User: How can an antibody hold a surface that mixes positive charges, exposed backbone and nonpolar patches? That is the problem at this site on the ribonuclease P protein component from Candidatus Yanofskybacteria.

Target: MALPVSHRLQKELDFKNTLKTGRTVRGDFLFLKFLPKTGISRFGISVTMKVSKKATVRNRIRRILSEIIRINVLPKVGGYDTVVVVIRNGLQDIGRMEQDLVRAFQQAGII

Starting Fv: VH: QVQLQESGPGLVAPSQSLSITCTVSGFSLTDYAVNWVRQPPGKGLEWLGMIWGQGRTAYNSALKSRLSISKDNSKSQVFLKMNSLHTDDTARYYCAREEYDAFDYWGQGTTLTVSS VL: DIVLTQSPASLSASVGETVTITCRASGNIGWILAWYQQKQGKSPQLLVYSASKLADGVPSRFSGSGSGTQYSLKINSLQPEDFGSYYCQHNYGFSSTFGGGTKLEIK

Structure prediction before any mutation:
Amino acid sequence: MALPVSHRLQKELDFKNTLKTGRTVRGDFLFLKFLPKTGISRFGISVTMKVSKKATVRNRIRRILSEIIRINVLPKVGGYDTVVVVIRNGLQDIGRMEQDLVRAFQQAGII
Amino acid sequence: QVQLQESGPGLVAPSQSLSITCTVSGFSLTDYAVNWVRQPPGKGLEWLGMIWGQGRTAYNSALKSRLSISKDNSKSQVFLKMNSLHTDDTARYYCAREEYDAFDYWGQGTTLTVSS
Amino acid sequence: DIVLTQSPASLSASVGETVTITCRASGNIGWILAWYQQKQGKSPQLLVYSASKLADGVPSRFSGSGSGTQYSLKINSLQPEDFGSYYCQHNYGFSSTFGGGTKLEIK
Repeated sequence: MALPVSHRLQKELDFKNTLKTGRTVRGDFLFLKFLPKTGISRFGISVTMKVSKKATVRNRIRRILSEIIRINVLPKVGGYDTVVVVIRNGLQDIGRMEQDLVRAFQQAGII
Repeated sequence: QVQLQESGPGLVAPSQSLSITCTVSGFSLTDYAVNWVRQPPGKGLEWLGMIWGQGRTAYNSALKSRLSISKDNSKSQVFLKMNSLHTDDTARYYCAREEYDAFDYWGQGTTLTVSS
Repeated sequence: DIVLTQSPASLSASVGETVTITCRASGNIGWILAWYQQKQGKSPQLLVYSASKLADGVPSRFSGSGSGTQYSLKINSLQPEDFGSYYCQHNYGFSSTFGGGTKLEIK
């Protein structure tokens, strides 16, 4: 199940602004750019061809991370724009990628 | 043209409180975080804390119990308050704008002396 | 908290020499590291951000490098205006830390 539309960073400008003025927390597979905002929290996920040239792999990573955010982060957080930037393919160890994402949100104080 | 300028009392007695104002121009406080940094005479830089465009704050953990950062977006001002001053708080105090995880513009700084 | 250990604390060099200043982080900060120059009596000025990107107006004789826990600032062919203090810095999560500084003096 994907994130509800209201919790997605959809506009390119909002995405770029979060990358520019947000702060960073890093894990093994990814890092977060996070920016406090008024209103409900929104999330974007960036997976580039540097992580995988196969669109099917990149889309699968996006779906997995979106679901982890929906289940573990969204119920506990309000007032942030966050971009998850994937830096390494975690499909061979999804459990470790999940732990990495949750820990990054905890380090940012978002959850 | 981005500018930041600090102003403060100059001289304060121990145990009292400090209030320093950072006045900015050329950008909006709703768009950028502002950070506070101090430098004791002849020593290095020490980060004190920050305020985000939305108003959330973060502080140096060693100083957190004594610090308060706030702002007035309409006046383009950021405020640093520090309680329970002692002579070790003598320093030059700077405010700086943050972009791309770095401080791209700094004020000239204002000197605080804590002395009896 | 991540501690930045900067070395050397002071360095003497002549105009025209090449120098390297190092910054070691107590934990992996990726590339989230900046370098600042501070001349006597002046405010710090940003030289490098994201470990290796030059700030606007910074001469190309300056270069930053590194990743993970180890970073360096290299100054090729020193000029008289390069003497002063240099600081590394990270902005990780909700905290920031400066290195202890390096004073670069004319020999």

Expert: It needs to pair the polar groups it buries while fitting against the nonpolar ones. The starting design centres on the strand carrying target R23 and T24, with K20, K33 and F34 nearby. All structures and outcomes here are computed, not measured. Numbering is sequential along each chain; binder residues carry VH or VL, and the rest are the target's.

User: Would a variant with VH D101T and VL I32H outcompete the starting design?

Expert: No, it is predicted to lose badly, with no reliable pose. VH D101 in CDR-H3 hydrogen-bonds to T24 and forms a salt bridge with K33, while VL I32 in CDR-L1 rests against T24. Losing the charge or the nonpolar fit could be responsible.

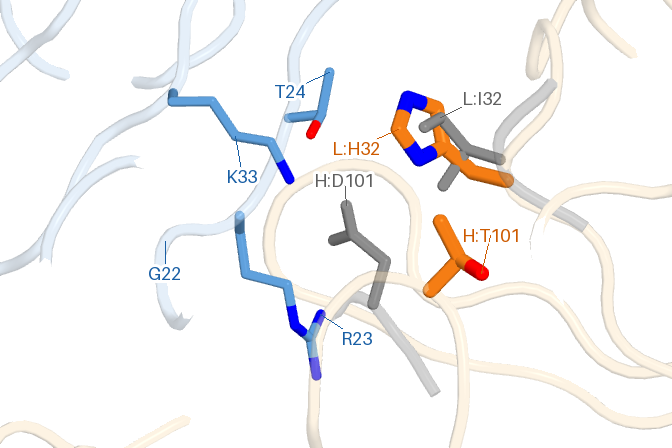
VH D101T and VL I32H near target T24 and K33, with old side chains gray, new ones orange and target residues blue. Each close-up shows one of several predicted models, with close polar atoms joined by dashes; the discussion ignores those that don't recur across predictions.

User: What does VH D101E do to the strength of the complex?

Expert: It strengthens the modelled complex, and this variant becomes the current lead. Glutamate keeps aspartate's interactions, adds a hydrogen bond to the T24 backbone and packs against R23. The extra methylene probably gives the carboxylate a more comfortable reach.

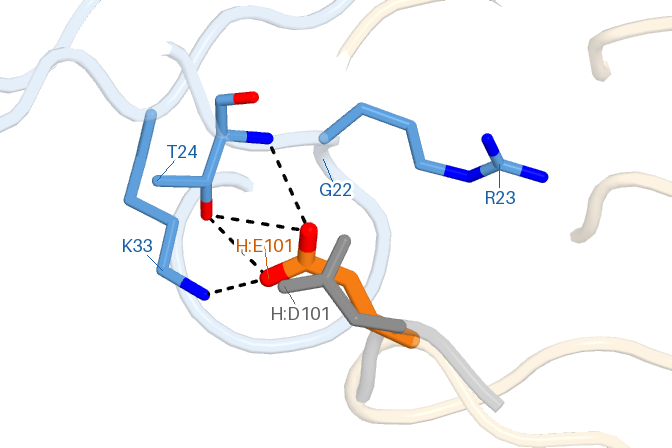
VH D101E with target R23, T24 and K33.

User: Does VH E99L with VL N28I gain or lose affinity?

Expert: Neither; predicted affinity is conserved, so the lead stays. In CDR-H3, VH L99 still lies against K20 but gives up the salt bridge, while VL I28 in CDR-L1 loses contact with R26. Both interactions appear dispensable.

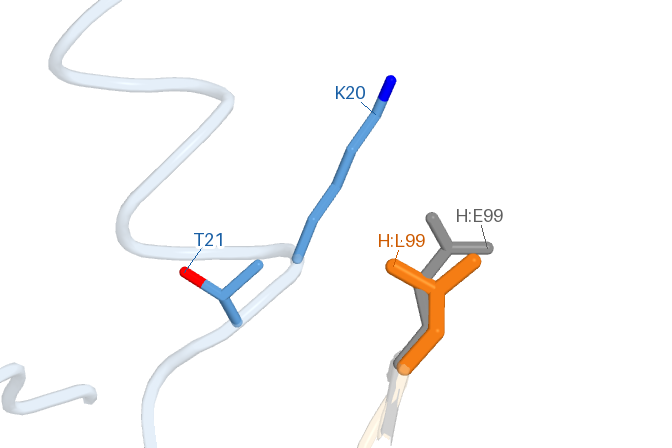
VH E99L with target K20 and T21.

User: Does VH Q54N sacrifice binding strength?

Expert: No, predicted strength is preserved, and the lead stands. The shorter CDR-H2 amide still touches P36 and K37 and adds a hydrogen bond to the K37 backbone. VH W52 loses its packing against R23, which may offset that.

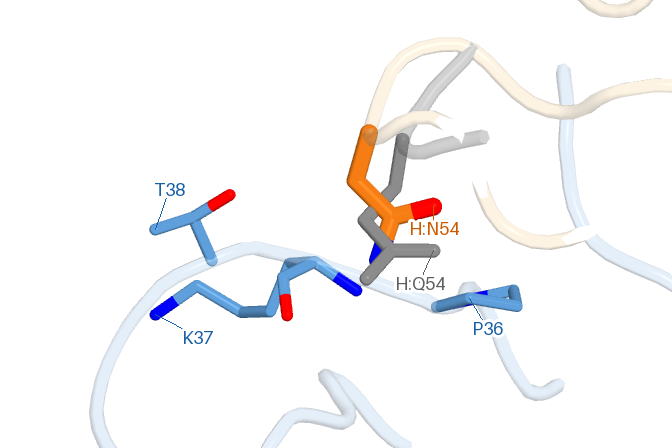
VH Q54N with target P36, K37 and T38.

User: If VH Q54D and VH E101D were combined, would the binder lose grip?

Expert: No, its expected grip stays about the same, and neither change is kept. VH D54 gains hydrogen bonds to the K37 and T38 backbone, while VH D101 retains T24 and K33 but stops packing against R23. A gain may be cancelling a loss.

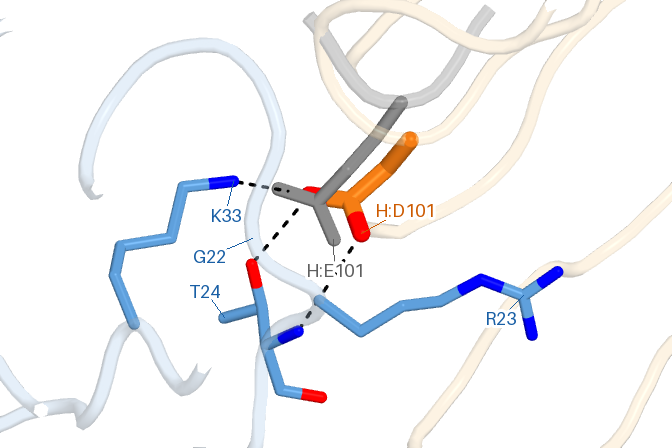
VH E101D with target R23, T24 and K33.

User: Would VH W52S with VL G93F make the binder better?

Expert: Probably not; the prediction is far worse and gives no trustworthy pose. VH W52 in CDR-H2 covers G22, R23, F34, L35 and P36, which serine cannot match. VL G93 in CDR-L3 binds R23 and T24 through its backbone, where a bulky ring might not fit. Either change could be to blame.

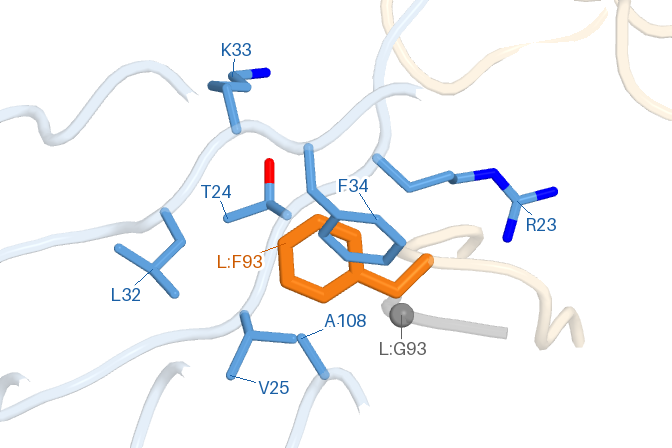
VL G93F laid onto the earlier design's pose, near target R23, T24 and F34.

User: Would VH Y100H with VL S96N outcompete the current lead?

Expert: No, it would plausibly lose, according to the model. VH H100 in CDR-H3 keeps tyrosine's packing and backbone hydrogen bond with K20. In CDR-L3, however, VL N96 loses serine's hydrogen bond to R23, and VL N91 loses its own, suggesting trouble around the arginine.

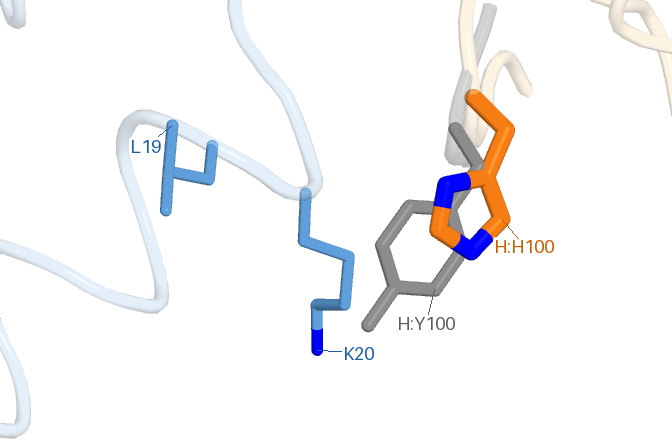
VH Y100H with target L19 and K20.

User: What do VH Q54L and VL Y92M do to the complex?

Expert: They are predicted to weaken it. VH L54 keeps K37 but leaves P36. VL Y92 in CDR-L3 lies against V25 and R26 and hydrogen-bonds to the R26 backbone, whereas methionine only grazes R23 and T24. Losing that ring is a likely cost, though the changes are not separated.

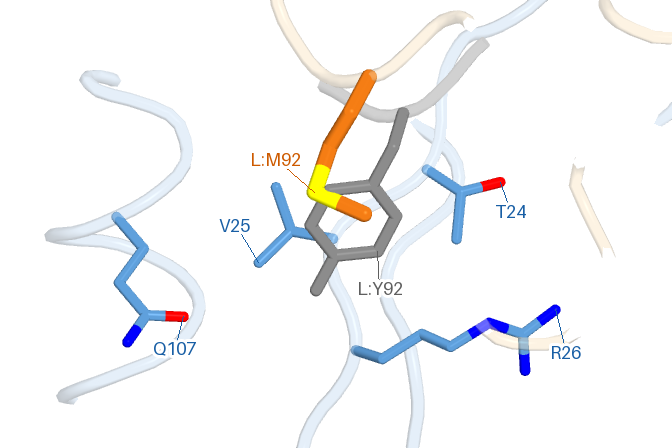
VL Y92M with target T24, V25 and R26.

User: Does VL S96N alone gain or lose affinity?

Expert: It loses predicted affinity, so it could account for the decline seen alongside VH Y100H. Again, R23 loses its hydrogen bonds to VL S96 and VL N91, plus its packing with VH E98. The larger amide probably fits poorly where the small hydroxyl sat.

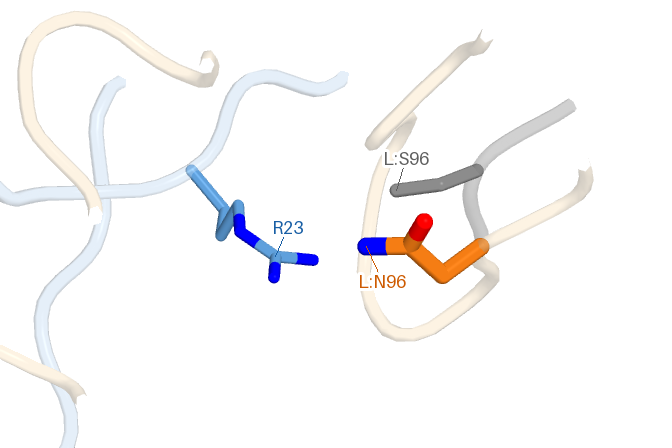
VL S96N with target R23.

User: Does VL N28I alone sacrifice binding strength?

Expert: No, computed strength is preserved, and the lead is unchanged. Asparagine rests against R26 and isoleucine merely brushes it, so this peripheral contact seems to contribute little.

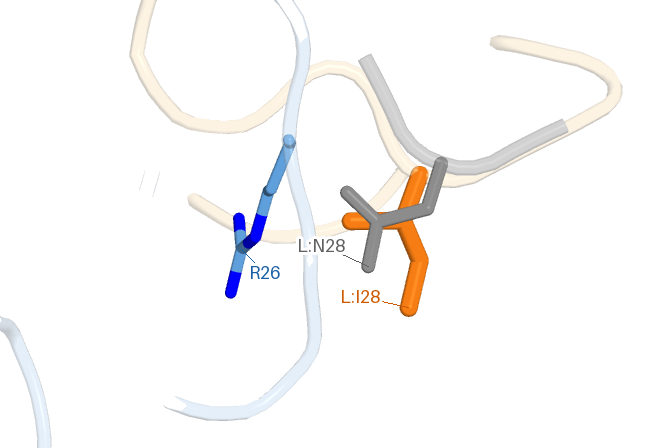
VL N28I with target R26.

User: With VL G93A and VL F94N, would the binder lose grip?

Expert: No, its predicted grip tightens, and both CDR-L3 changes enter the current lead. VL A93 keeps glycine's backbone bonds to R23 and T24 and adds a methyl against F34. VL N94 trades phenylalanine's packing on F34 and A108 for a hydrogen bond to the A108 backbone. Neither change can claim the credit alone. The same VH E98 and VL N91 contacts that VL S96N disturbs also disappear here, so those losses need not be decisive.

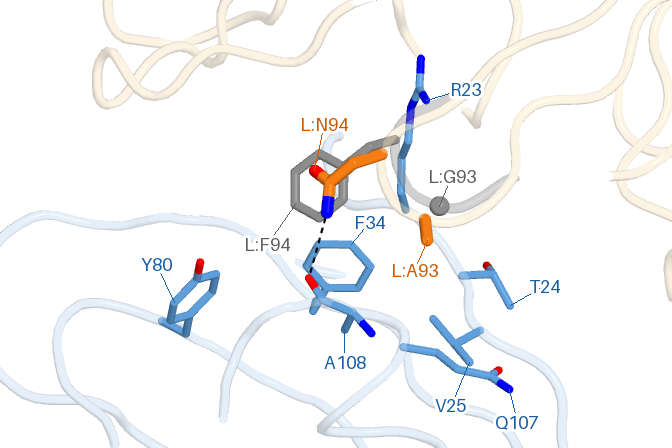
VL G93A and VL F94N with target R23, T24, F34 and A108.

User: Would VH E99Y with VL N28S make the binder better?

Expert: Probably not; predicted binding looks unchanged, so neither is kept. VH Y99 exchanges the K20 salt bridge for packing against K20 and T21, and VL S28 gives up a faint contact with R26. Both positions again look tolerant.

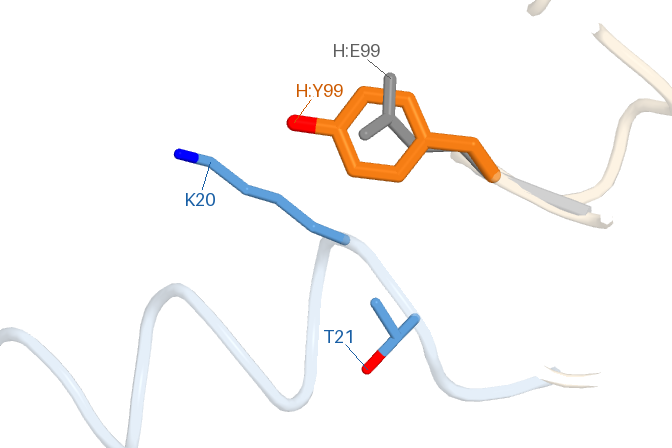
VH E99Y with target K20 and T21.

User: Would VL I32V outcompete the current lead?

Expert: Plausibly not; the model has them evenly matched, and the lead stays. Valine still packs against T24, so the extra carbon seems unnecessary. Hydrogen bonds return from VL N91 to R23 and from VL Y92 to the R26 backbone, without evident benefit.

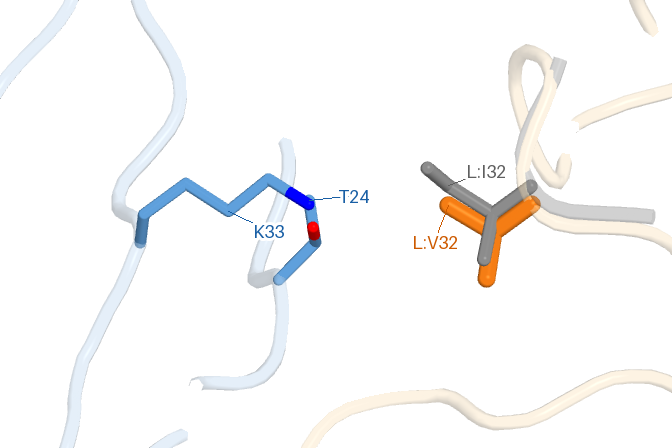
VL I32V with target T24 and K33.

User: What do VH E101A and VL N91E do to the complex?

Expert: They greatly weaken it in the prediction. VL E91 in CDR-L3 adds a salt bridge to R23, but VH A101 loses its hold on R23, T24 and K33. The missing carboxylate is a likely cause, although another acid near VH E98 might also be unfavorable.

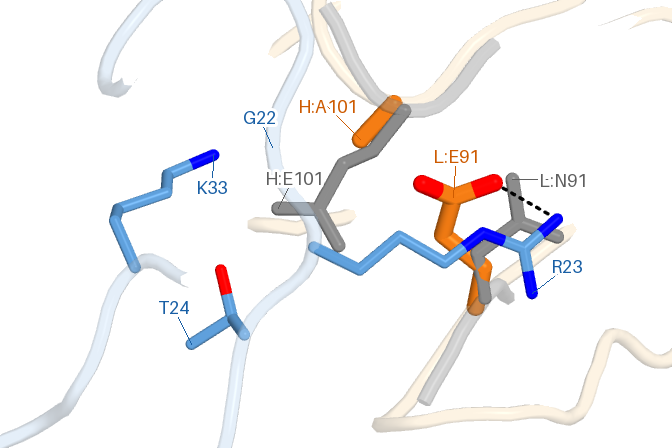
VH E101A and VL N91E with target R23, T24 and K33.

User: Does VH N35P with VL S95V gain or lose affinity?

Expert: It loses much of its predicted affinity, and no dependable pose emerges. VH N35 in CDR-H1 hydrogen-bonds to R23, as does the backbone of VL S95 in CDR-L3. Proline lacks the amide side chain and restricts the backbone, while branched valine might distort its loop.

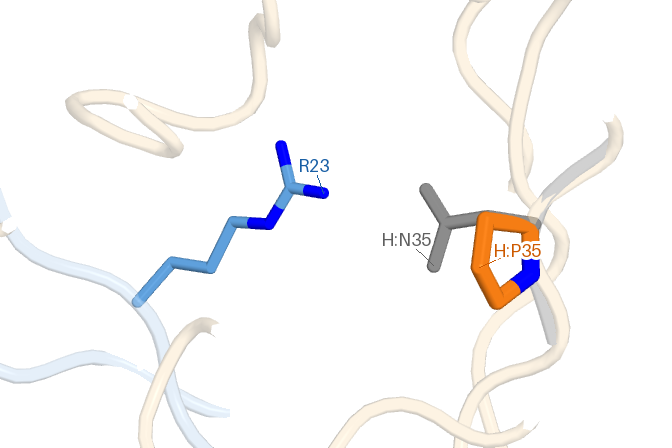
VH N35P laid onto the earlier design's pose, near target R23.

User: Does VH D31I with VL G30L sacrifice binding strength?

Expert: Yes, the predicted loss is large, and the pose becomes uncertain. VH D31 in CDR-H1 only skims T21, and VL G30 in CDR-L1 only skims R26, so the contacts do not explain it. Crowding or altered loop shape is possible.

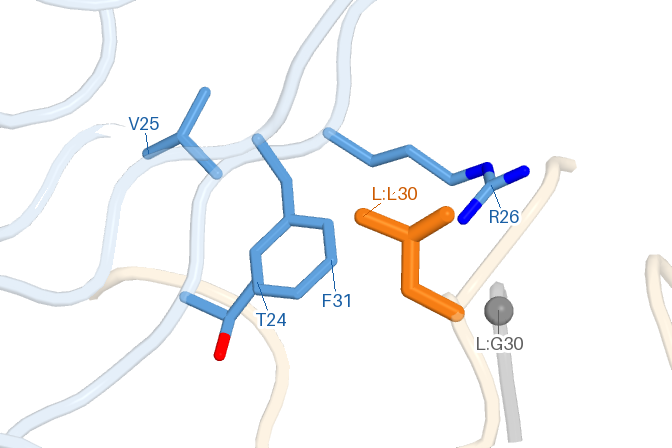
VL G30L laid onto the earlier design's pose, near target R26 and F31.

User: With VH W52L and VH E101D, would the binder lose grip?

Expert: Yes, its expected grip loosens sharply, leaving no convincing pose. Aspartate shortens the reach toward T24 and K33, but earlier designs accommodate it. That points to VH W52L, since leucine probably cannot cover the surface from G22 to P36 as the broad indole does.

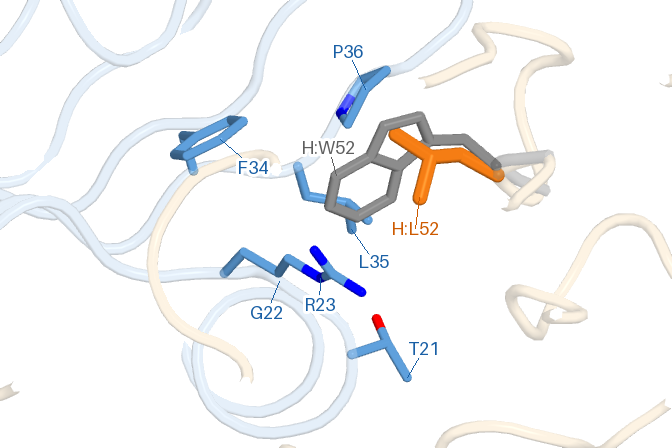
VH W52L laid onto the earlier design's pose, near target R23, F34, L35 and P36.

User: Which design comes out best overall?

Expert: The one carrying VH D101E, VL G93A and VL F94N. It is predicted to bind far better than the start, with a confidently modelled interface.

Final Fv: VH: QVQLQESGPGLVAPSQSLSITCTVSGFSLTDYAVNWVRQPPGKGLEWLGMIWGQGRTAYNSALKSRLSISKDNSKSQVFLKMNSLHTDDTARYYCAREEYEAFDYWGQGTTLTVSS VL: DIVLTQSPASLSASVGETVTITCRASGNIGWILAWYQQKQGKSPQLLVYSASKLADGVPSRFSGSGSGTQYSLKINSLQPEDFGSYYCQHNYANSSTFGGGTKLEIK

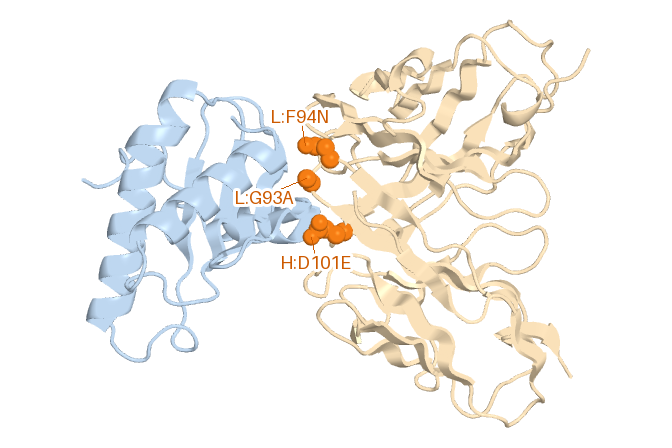
The final complex, with the target pale blue, the binder pale orange and side chains that differ from the start as orange spheres.

User: What does this target want from a binder?

Expert: The predictions favor surrounding R23 with the acid of VH E98, the amide of VH N35 and the CDR-L3 backbone, while keeping serine at VL 96. They favor an acid at VH 101, preferably glutamate, for T24 and K33, and tryptophan at VH 52 over F34 to P36. In CDR-L3, they favor tyrosine at VL 92 against V25, followed by alanine and asparagine together, facing F34 and A108.

There appears to be latitude at VH 99 and VL 28, among polar residues at VH 54, and between isoleucine and valine at VL 32. The models caution against removing the VH 101 charge, shrinking VH W52, or introducing bulk or proline around R23, though most of that evidence comes from paired changes. Even residues that hardly touch the target, such as VH D31 and VL G30, may not be safe to replace with larger hydrophobic ones.